Mutating a nanobody against a bacterial HEPN domain protein

The starting design is a 113-residue nanobody set against a largely helical face of a bacterial HEPN domain-containing protein. All structures and effects on binding described here are computed, and none has been tested by experiment. Residues are numbered sequentially along each chain, not by an antibody scheme.

Target sequence: MAKLAQAWQRSSREDFKVAKSLFDNKHYAYCLFFCHLAVEKALKRIYLLRQQKLPPFVHNLVRIADESGLQLDNALRMDLQELTTFNIKARYEIVKAQFHRQANKSYTQKWPTRSTEILNLLKKAR

Starting nanobody: QVQLQESGGGLVQPGGSLRLSCAASGTLSKLPYLGWYRQAPGKERELVASILYSGDTDYAESVEGRFTISRDNVKNTLYLQMNSLKPEDTAMYYCRDMIGDSWGQGTQVTVSS

Computed backbone of the complex, before any changes:
């Protein structure tokens, strides 16, 4: 349990570094995917620590957070809902042109910052 | 799920070269984003190079100019050419399907006098 929680925390940090590098290299769609992946792993760590059970094998961030017992205000819930869409779009279509066209610097740039805030909050959760 | 198998590791003297390969199998899908990671003893795993299906690449600062990542999209094979190897490059090297979050078992690279 504790070793798996540490592994998710490390993997979350690794993947968030990838998200930031992808943003700097202007690969905005992939940046959004890795923002989701980093937050997913952080939430799965919280789930494991709070419930003492393996988290569900899903990508829905709101579901992981709710089932972990974490209290979500409306703003955080909406952010997790939007982040969840980034994983679904990429996994459904490996090179989906529509997702890549929708992601641009203006849309994407808030998400590394917002993801930092979310990850910091989740780091302090028990 | 994609299956990944690394090869090409070994023992090499400082200044030497090695070429790592990673064969991908188990699906016919095109892999949009691939990477090489390494983990030295007692250290956290780090991304050293990555490549998109388009051919766009990115490198860790510590290996830029010495390592070259490339891919064969027809064979779904990923390569890492490592030149001017240093003792600090000693690590287990892993390939990763970045989107599918799948990892190979790793290949050891050891750089020593």
């Amino acid at each position: 349990m504790a070793k798996l929680a540490q592994a998710w925390q490390r993997s979350s940090r690794e993947d968030f570094k990838v998200a930031k590098s992808l943003f700097d290299n202007k690969h905005y769609a992939y940046c959004l995917f890795f923002c989701h992946l980093a937050v997913e792993k952080a939430l799965k760590r919280i789930y494991l620590l709070r419930q003492q059970k393996l988290p569900p094998f899903v990508h829905n961030l709101v579901r992981i957070a709710d089932e972990s017992g974490l209290q979500l205000d409306n703003a955080l819930r909406m952010d997790l809902q939007e982040l969840t869409t980034f994983n679904i779009k990429a996994r459904y279509e490996i090179v989906k042109a529509q997702f890549h066209r929708q992601a641009n610097k203006s849309y994407t740039q808030k998400w590394p910052t917002r993801s930092t805030e979310i990850l910091n909050l989740l780091k302090k959760a028990r | 799920q994609v299956q990944l198998q690394e090869s090409g590791g070994g023992l090499v003297q400082p200044g030497g070269s090695l070429r790592l390969s990673c064969a991908a199998s188990g699906t016919l899908s095109k892999l949009p984003y691939l990477g090489w990671y390494r983990q030295a003893p007692g250290k956290e795993r780090e991304l050293v190079a990555s490549i998109l299906y388009s051919g766009d690449t990115d490198y860790a600062e510590s290996v830029e100019g010495r390592f070259t990542i490339s891919r064969d999209n027809v064979k779904n094979t990923l390569y890492l050419q490592m030149n001017s190897l240093k003792p600090e490059d000693t690590a287990m090297y892993y390939c990763r399907d970045m989107i599918g979050d799948s990892w190979g078992q790793g290949t050891q690279v050891t750089v020593s006098s």

The nanobody's CDR loops cover a hydrophobic patch. In CDR1, Tyr33 lies against the target's Val18, Leu22, Tyr30 and Phe34, while Pro32 meets its Ile94. Leu52 of CDR2 and Met98 and Ile99 of CDR3 add further packing. Around the patch, nanobody Asp58 hydrogen-bonds to target Ser21 and Asn25. Salt bridges join the nanobody's Glu44, Arg45, Arg96 and Asp101 to the target's Arg13, Glu14, Asp15 and Lys41, respectively. Every mutation is made in the nanobody and compared with the current lead, initially this design.

D56E lengthens a CDR2 aspartate that rests against the target's loop residue His27. The mutant is disfavored by the calculation. Glu56 forms a hydrogen bond to His27, so the contacts do not readily explain the result. An exposed hydrogen bond may be worth little when water can supply the same thing. Asp56 stays.

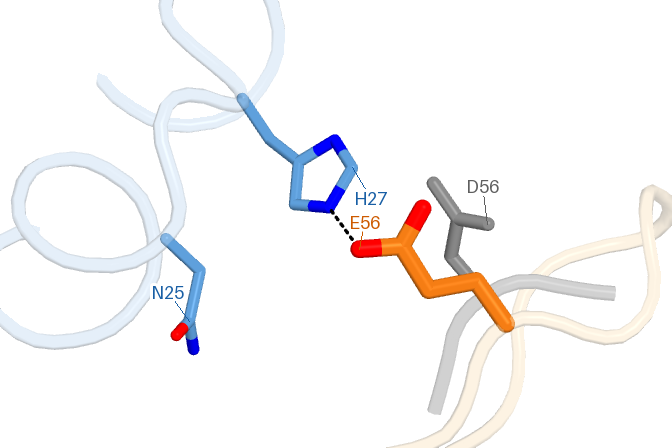
D56E beside target Asn25 and His27, with the old side chain in gray, the new one in orange and target residues in blue. Each close-up shows one of several predicted models, with close polar atoms joined by dashes; the text follows the consensus of the predictions, so the two can differ.

R96Y replaces the CDR3 arginine that pairs with target Asp15 and also sits near the like-charged target Lys41. The calculation strongly disfavors it, and the nanobody has no reliable placement. Tyrosine removes the possible repulsion but cannot form the salt bridge, which appears to matter more.

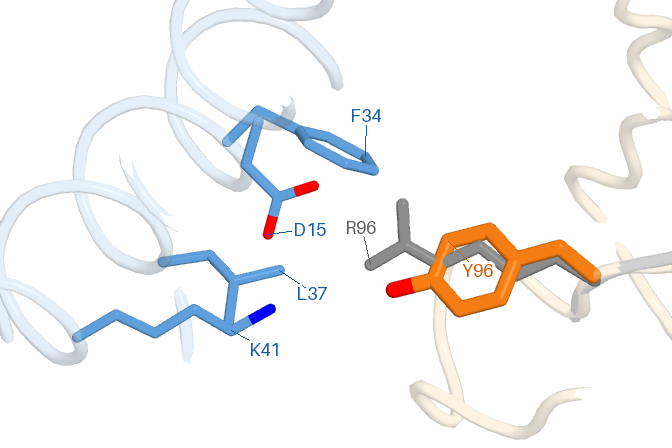
R96Y laid onto the earlier design's pose, with target Asp15, Phe34, Leu37 and Lys41.

I99W puts the largest aromatic side chain in place of a CDR3 isoleucine touching target Tyr30 and Phe33. The calculation is essentially indifferent. Trp99 keeps those neighbors and reaches target Ala90, while nanobody Pro32 loses its contact with target Ile94. The site evidently has room, but the added bulk brings no net benefit, and the lead is unchanged.

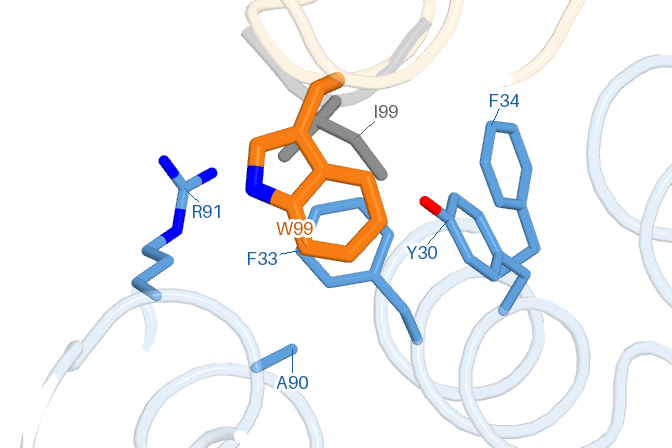
I99W among target Tyr30, Phe33, Phe34, Ala90 and Arg91.

M98L exchanges one hydrophobic residue for another where CDR3 meets target Val18 and Phe34. This mutant is heavily disfavored, and its position on the target becomes uncertain. Leucine is branched and shorter than methionine, so a plausible reading is that the site depends on a slender, flexible chain.

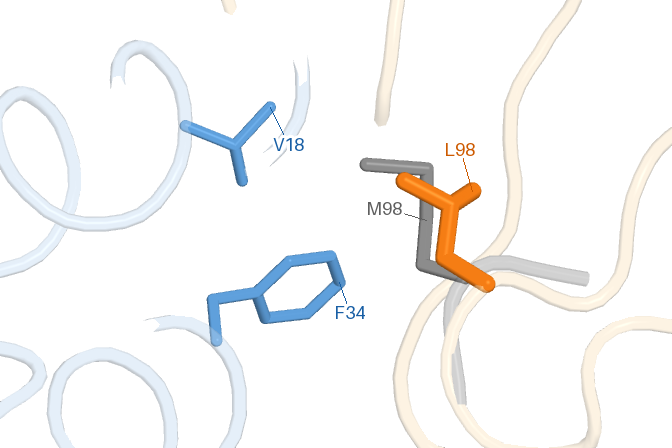
M98L next to target Val18 and Phe34.

L52F introduces an aromatic ring at a CDR2 leucine that lies against target His27 and Tyr30. The calculation favors the mutant, which becomes the current lead. Phe52 retains both contacts and extends to target Leu22, probably covering the edge of the hydrophobic patch more fully. The surroundings adjust too. Nanobody Asp58 trades its hydrogen bonds to target Ser21 and Asn25 for one to His27, while resting against Asn25. Nanobody Glu44 gains a salt bridge to target Lys17, and Pro32 leaves target Ile94.

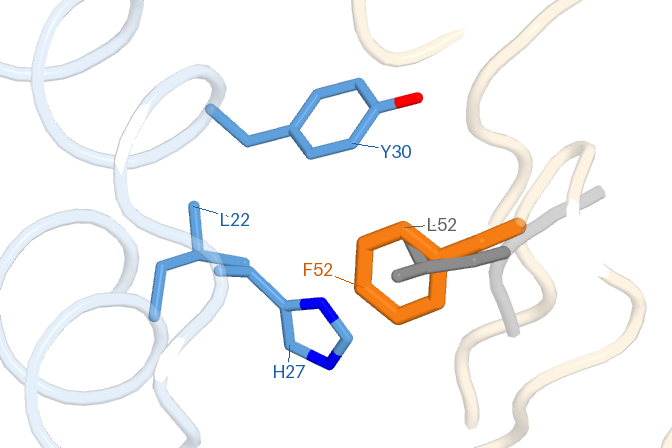
L52F with target Leu22, His27 and Tyr30.

F52E places a carboxylate where the new ring meets target Leu22, His27 and Tyr30. It is strongly disfavored, with no dependable model of the complex. Glutamate would have to shed water against largely nonpolar neighbors, and it offers no broad hydrophobic surface in return.

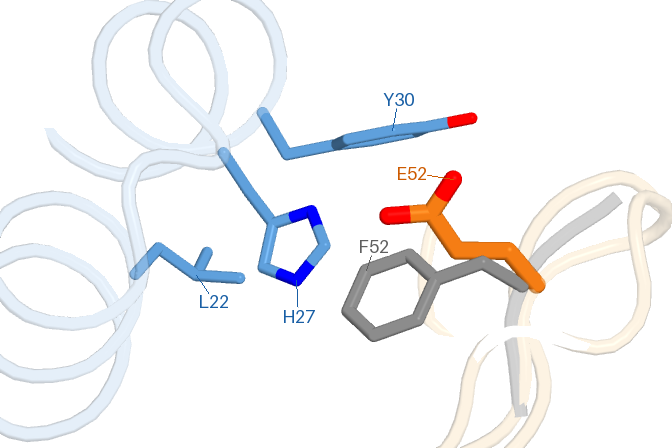
F52E overlaid on the earlier design's pose, near target Leu22, His27 and Tyr30.

P32W alters a CDR1 proline whose contact with target Tyr30 and Lys96 is only glancing in the current lead. The calculation comes out firmly against it, and the binding mode is left unresolved. So little contact does not explain so large an effect. Proline may be holding the loop in shape, or tryptophan may simply not fit.

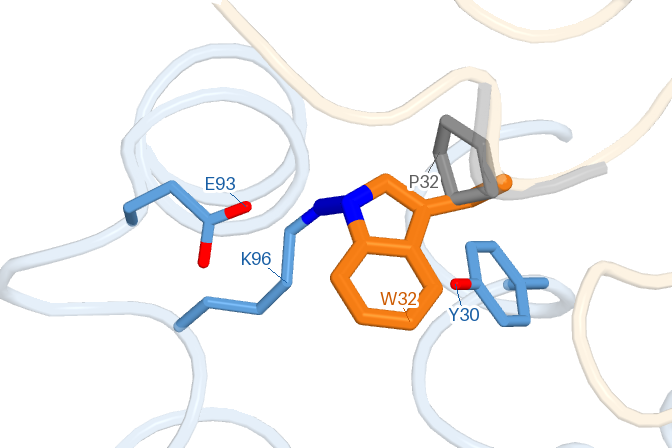
P32W in the vicinity of target Tyr30, Glu93 and Lys96.

M98W enlarges the methionine, which in the current lead lies against target Phe34. This too is strongly disfavored, and no convincing pose emerges. With both a branched side chain and a bulky ring faring badly, position 98 seems to be selected for shape as well as for hydrophobicity. Met98 is retained.

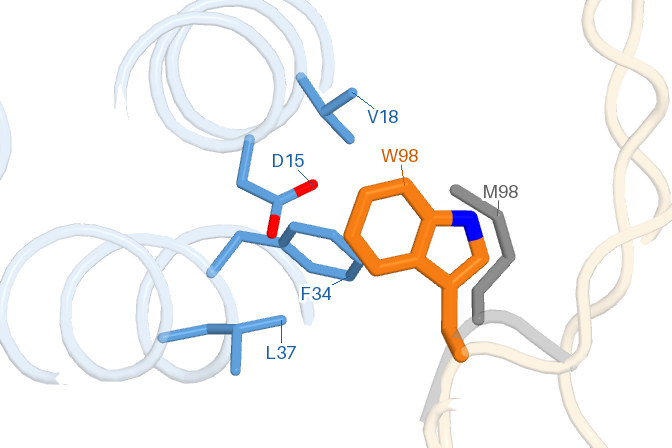
M98W superimposed on the earlier design's pose, with target Asp15, Val18, Phe34 and Leu37.

I99D brings a negative charge to the isoleucine that contacts target Tyr30 and Phe33 and now hydrogen-bonds through its backbone to target Arg91. The mutant is disfavored by a wide margin. The nanobody adopts a different pose, in which Asp99 lies against target Val58, His59 and Asn60 and hydrogen-bonds to the backbone of the latter two. The likely cause is that the original aromatic site accommodates hydrophobic side chains but cannot satisfy a carboxylate.

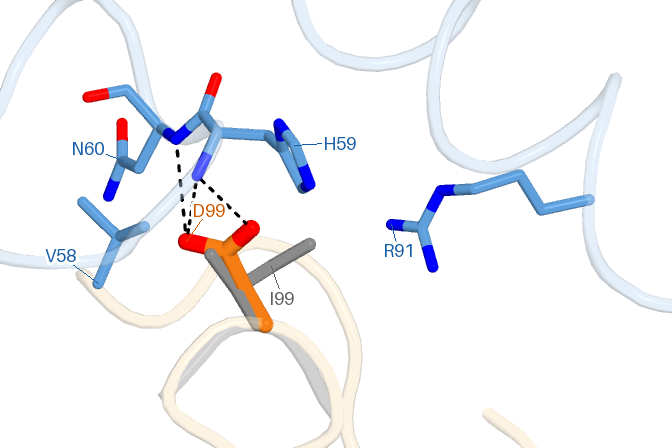
I99D with the old binder laid onto the new pose, showing target Val58, His59, Asn60 and Arg91.

F52T substitutes a small, partly polar residue for the ring against target Leu22, His27 and Tyr30. The calculation disfavors it. The pose shifts, and Thr52 ends up against target Phe34. Nanobody Asp58 loses its contacts with target Asn25 and His27, and Arg45 no longer lies against target Glu14. Threonine is probably too short to span the surface that phenylalanine covers and keep CDR2 in register.

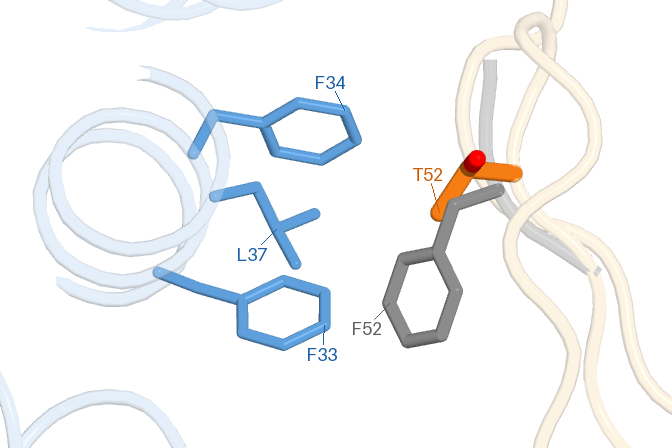
F52T with the old binder placed on the new pose, beside target Phe33, Phe34 and Leu37.

Y33Q removes the CDR1 ring that sits against target Leu22, Tyr30 and Phe34. It is sharply disfavored, and the nanobody cannot be placed with confidence. Glutamine can still form hydrogen bonds, but its flexible chain and polar amide seem a poor substitute for a broad ring in the middle of this patch.

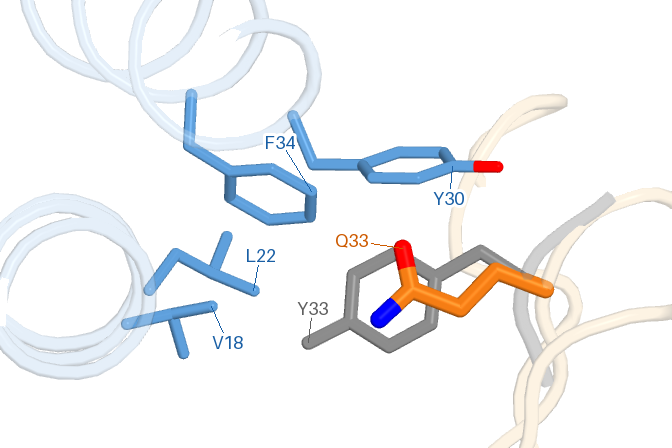
Y33Q laid onto the earlier design's pose, among target Val18, Leu22, Tyr30 and Phe34.

D101Y replaces the CDR3 aspartate that pairs with target Lys41 and lies near the like-charged target Asp15. The calculation weighs heavily against the mutant and yields no trustworthy pose. Losing the salt bridge is a likely reason, although this substitution alone cannot separate the missing charge from the added bulk.

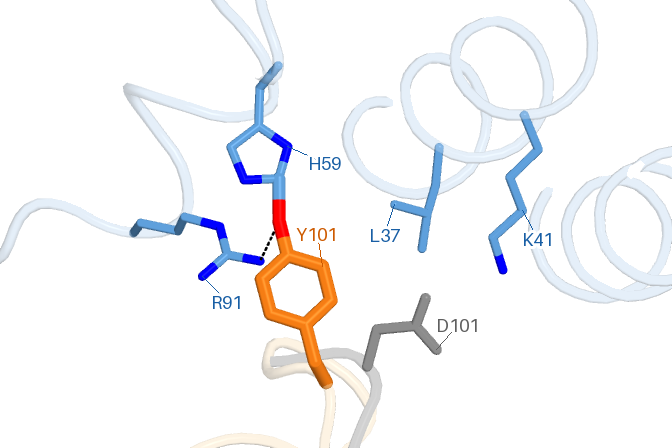
D101Y with target Leu37, Lys41, His59 and Arg91.

I99F tries a phenyl ring at the isoleucine that touches target Tyr30 and Phe33, with its backbone bonded to target Arg91. This mutant is favored by the calculation and takes over as the current lead, carrying L52F with it. Phe99 preserves those interactions and adds target Phe34 and Ala90, while nanobody Tyr53 gains a backbone hydrogen bond to target Tyr30. Phenylalanine appears to fit this aromatic cluster better than isoleucine does. Tryptophan, tried before L52F was present, reached Ala90 without packing on Phe34, which suggests that fit counts for more than size.

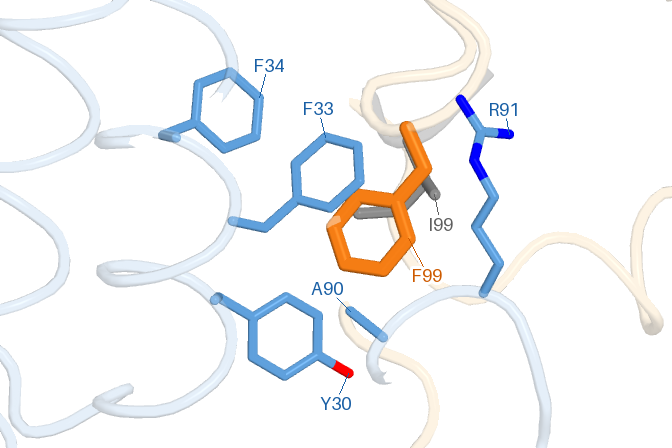
I99F surrounded by target Tyr30, Phe33, Phe34, Ala90 and Arg91.

R96N shortens and neutralizes the arginine, which now lies against target Phe34 as well as pairing with Asp15 near Lys41. The result is strongly disfavored, with no well-defined placement on the target. Neither asparagine nor tyrosine can supply a positive charge at the end of a long aliphatic chain, and that combination is probably what the site needs.

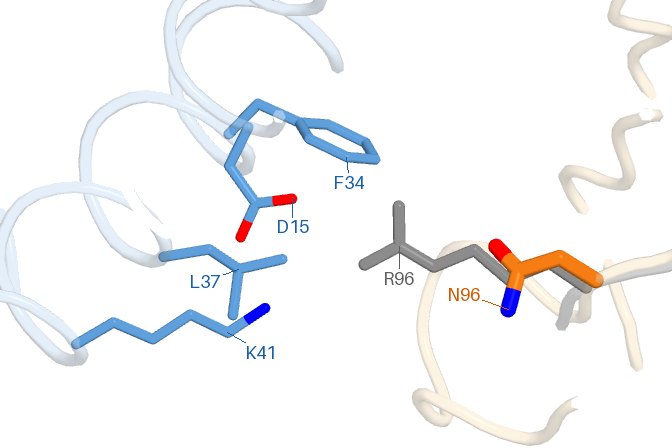
R96N near target Asp15, Phe34, Leu37 and Lys41.

Y33H swaps the tyrosine against target Leu22, Tyr30 and Phe34 for a smaller, more polar ring. The calculation disfavors it by a large margin. His33 still touches Leu22 and Phe34 but no longer reaches Tyr30. Nearby, nanobody Met98 picks up target Val18 as framework Leu47 loses it. Aromatic character alone seems insufficient, and tyrosine's reach and larger nonpolar face probably both contribute.

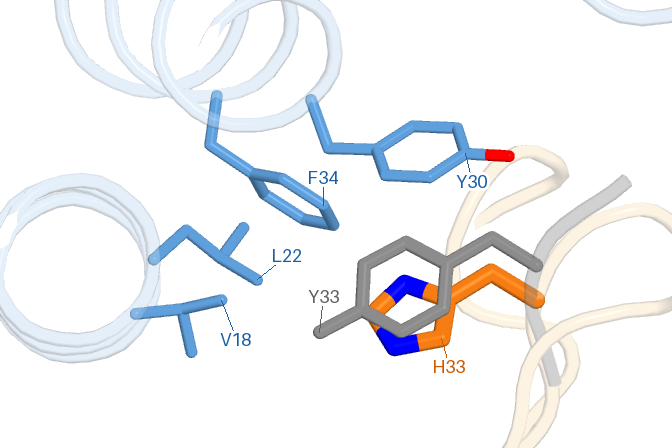
Y33H against target Val18, Leu22, Tyr30 and Phe34.

D101A trims away the carboxylate that pairs with target Lys41 near target Asp15. This mutant is also strongly disfavored. Ala101 makes no consistent contact with the target. Because a small neutral residue fares badly just as a large one did, the lost charge is the simplest explanation for both, despite the possible repulsion from Asp15.

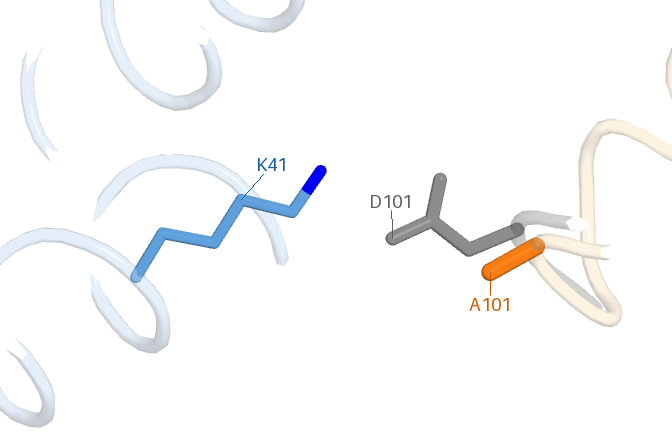
D101A opposite target Lys41.

F52Q puts a neutral amide in place of the ring that contacts target Leu22, His27 and Tyr30. The calculation strongly disfavors the change. Gln52 hydrogen-bonds to His27 and still touches Tyr30, but it gives up Leu22. Nanobody Tyr53 loses its backbone hydrogen bond to target Tyr30, and Asp58 no longer rests on target Asn25. Together with glutamate and threonine, this suggests that polarity suits the site poorly even without a charge.

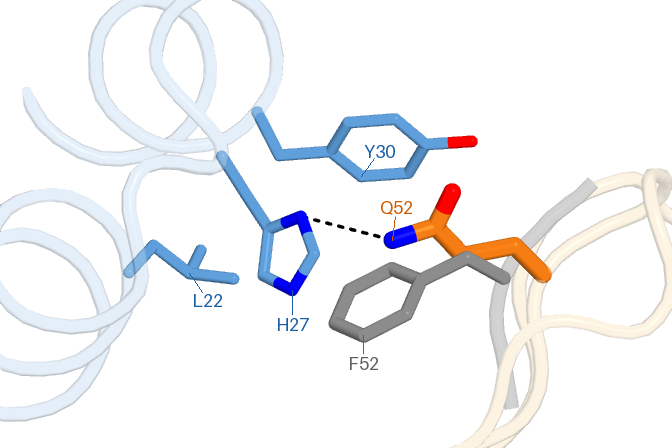
F52Q alongside target Leu22, His27 and Tyr30.

Y33Q is tried again, now with Phe99 present and Tyr33 still against target Leu22, Tyr30 and Phe34. Once more it is heavily disfavored and gives no reliable pose. The extra packing from CDR3 apparently cannot make up for losing the CDR1 ring, so the lead keeps Tyr33.

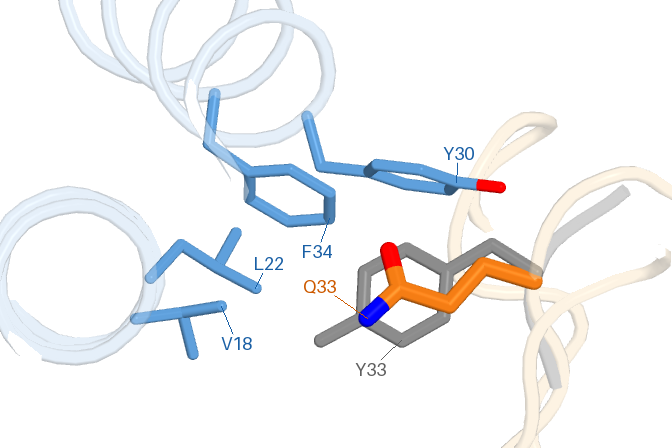
Y33Q overlaid on the earlier design's pose, with target Val18, Leu22, Tyr30 and Phe34.

The best design overall is L52F+I99F. The calculation strongly favors it over the starting nanobody and models its interface with confidence.

Final nanobody: QVQLQESGGGLVQPGGSLRLSCAASGTLSKLPYLGWYRQAPGKERELVASIFYSGDTDYAESVEGRFTISRDNVKNTLYLQMNSLKPEDTAMYYCRDMFGDSWGQGTQVTVSS

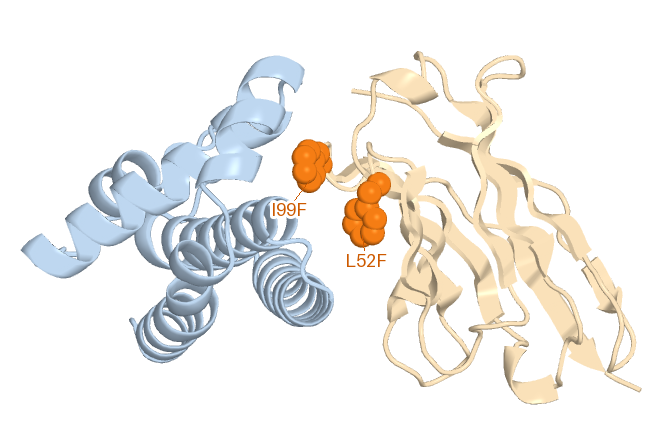
The whole final complex, with the target in pale blue, the nanobody in pale orange and the side chains changed by L52F+I99F as orange spheres.

The predictions favor a binder that covers the target's Leu22, Tyr30, Phe33 and Phe34 with well-fitted hydrophobic side chains. In this nanobody that means tyrosine at position 33, phenylalanine at 52 reaching from target Leu22 to His27, and phenylalanine at 99 among the target's aromatic rings and Ala90. Beside them, methionine is preferred at 98, against target Phe34, and proline at 32, whose backbone bonds to target Tyr30 in the final model. At the edge, the predictions favor complementary charges, with nanobody Arg96 facing target Asp15 and nanobody Asp101 facing target Lys41. The framework pairings of Glu44 with target Lys17 and Arg45 with target Glu14 are also present, though no mutant probes them.

The changes to avoid, by the same predictions, are smaller or more polar replacements for Tyr33 and Phe52, a carboxylate at 99, leucine or tryptophan at 98, tryptophan at 32, glutamate at 56, and neutral residues at 96 or 101. Closer coverage of the hydrophobic patch, with both CDR3 salt bridges intact, is expected to help binding more than added bulk or an extra hydrogen bond to target His27.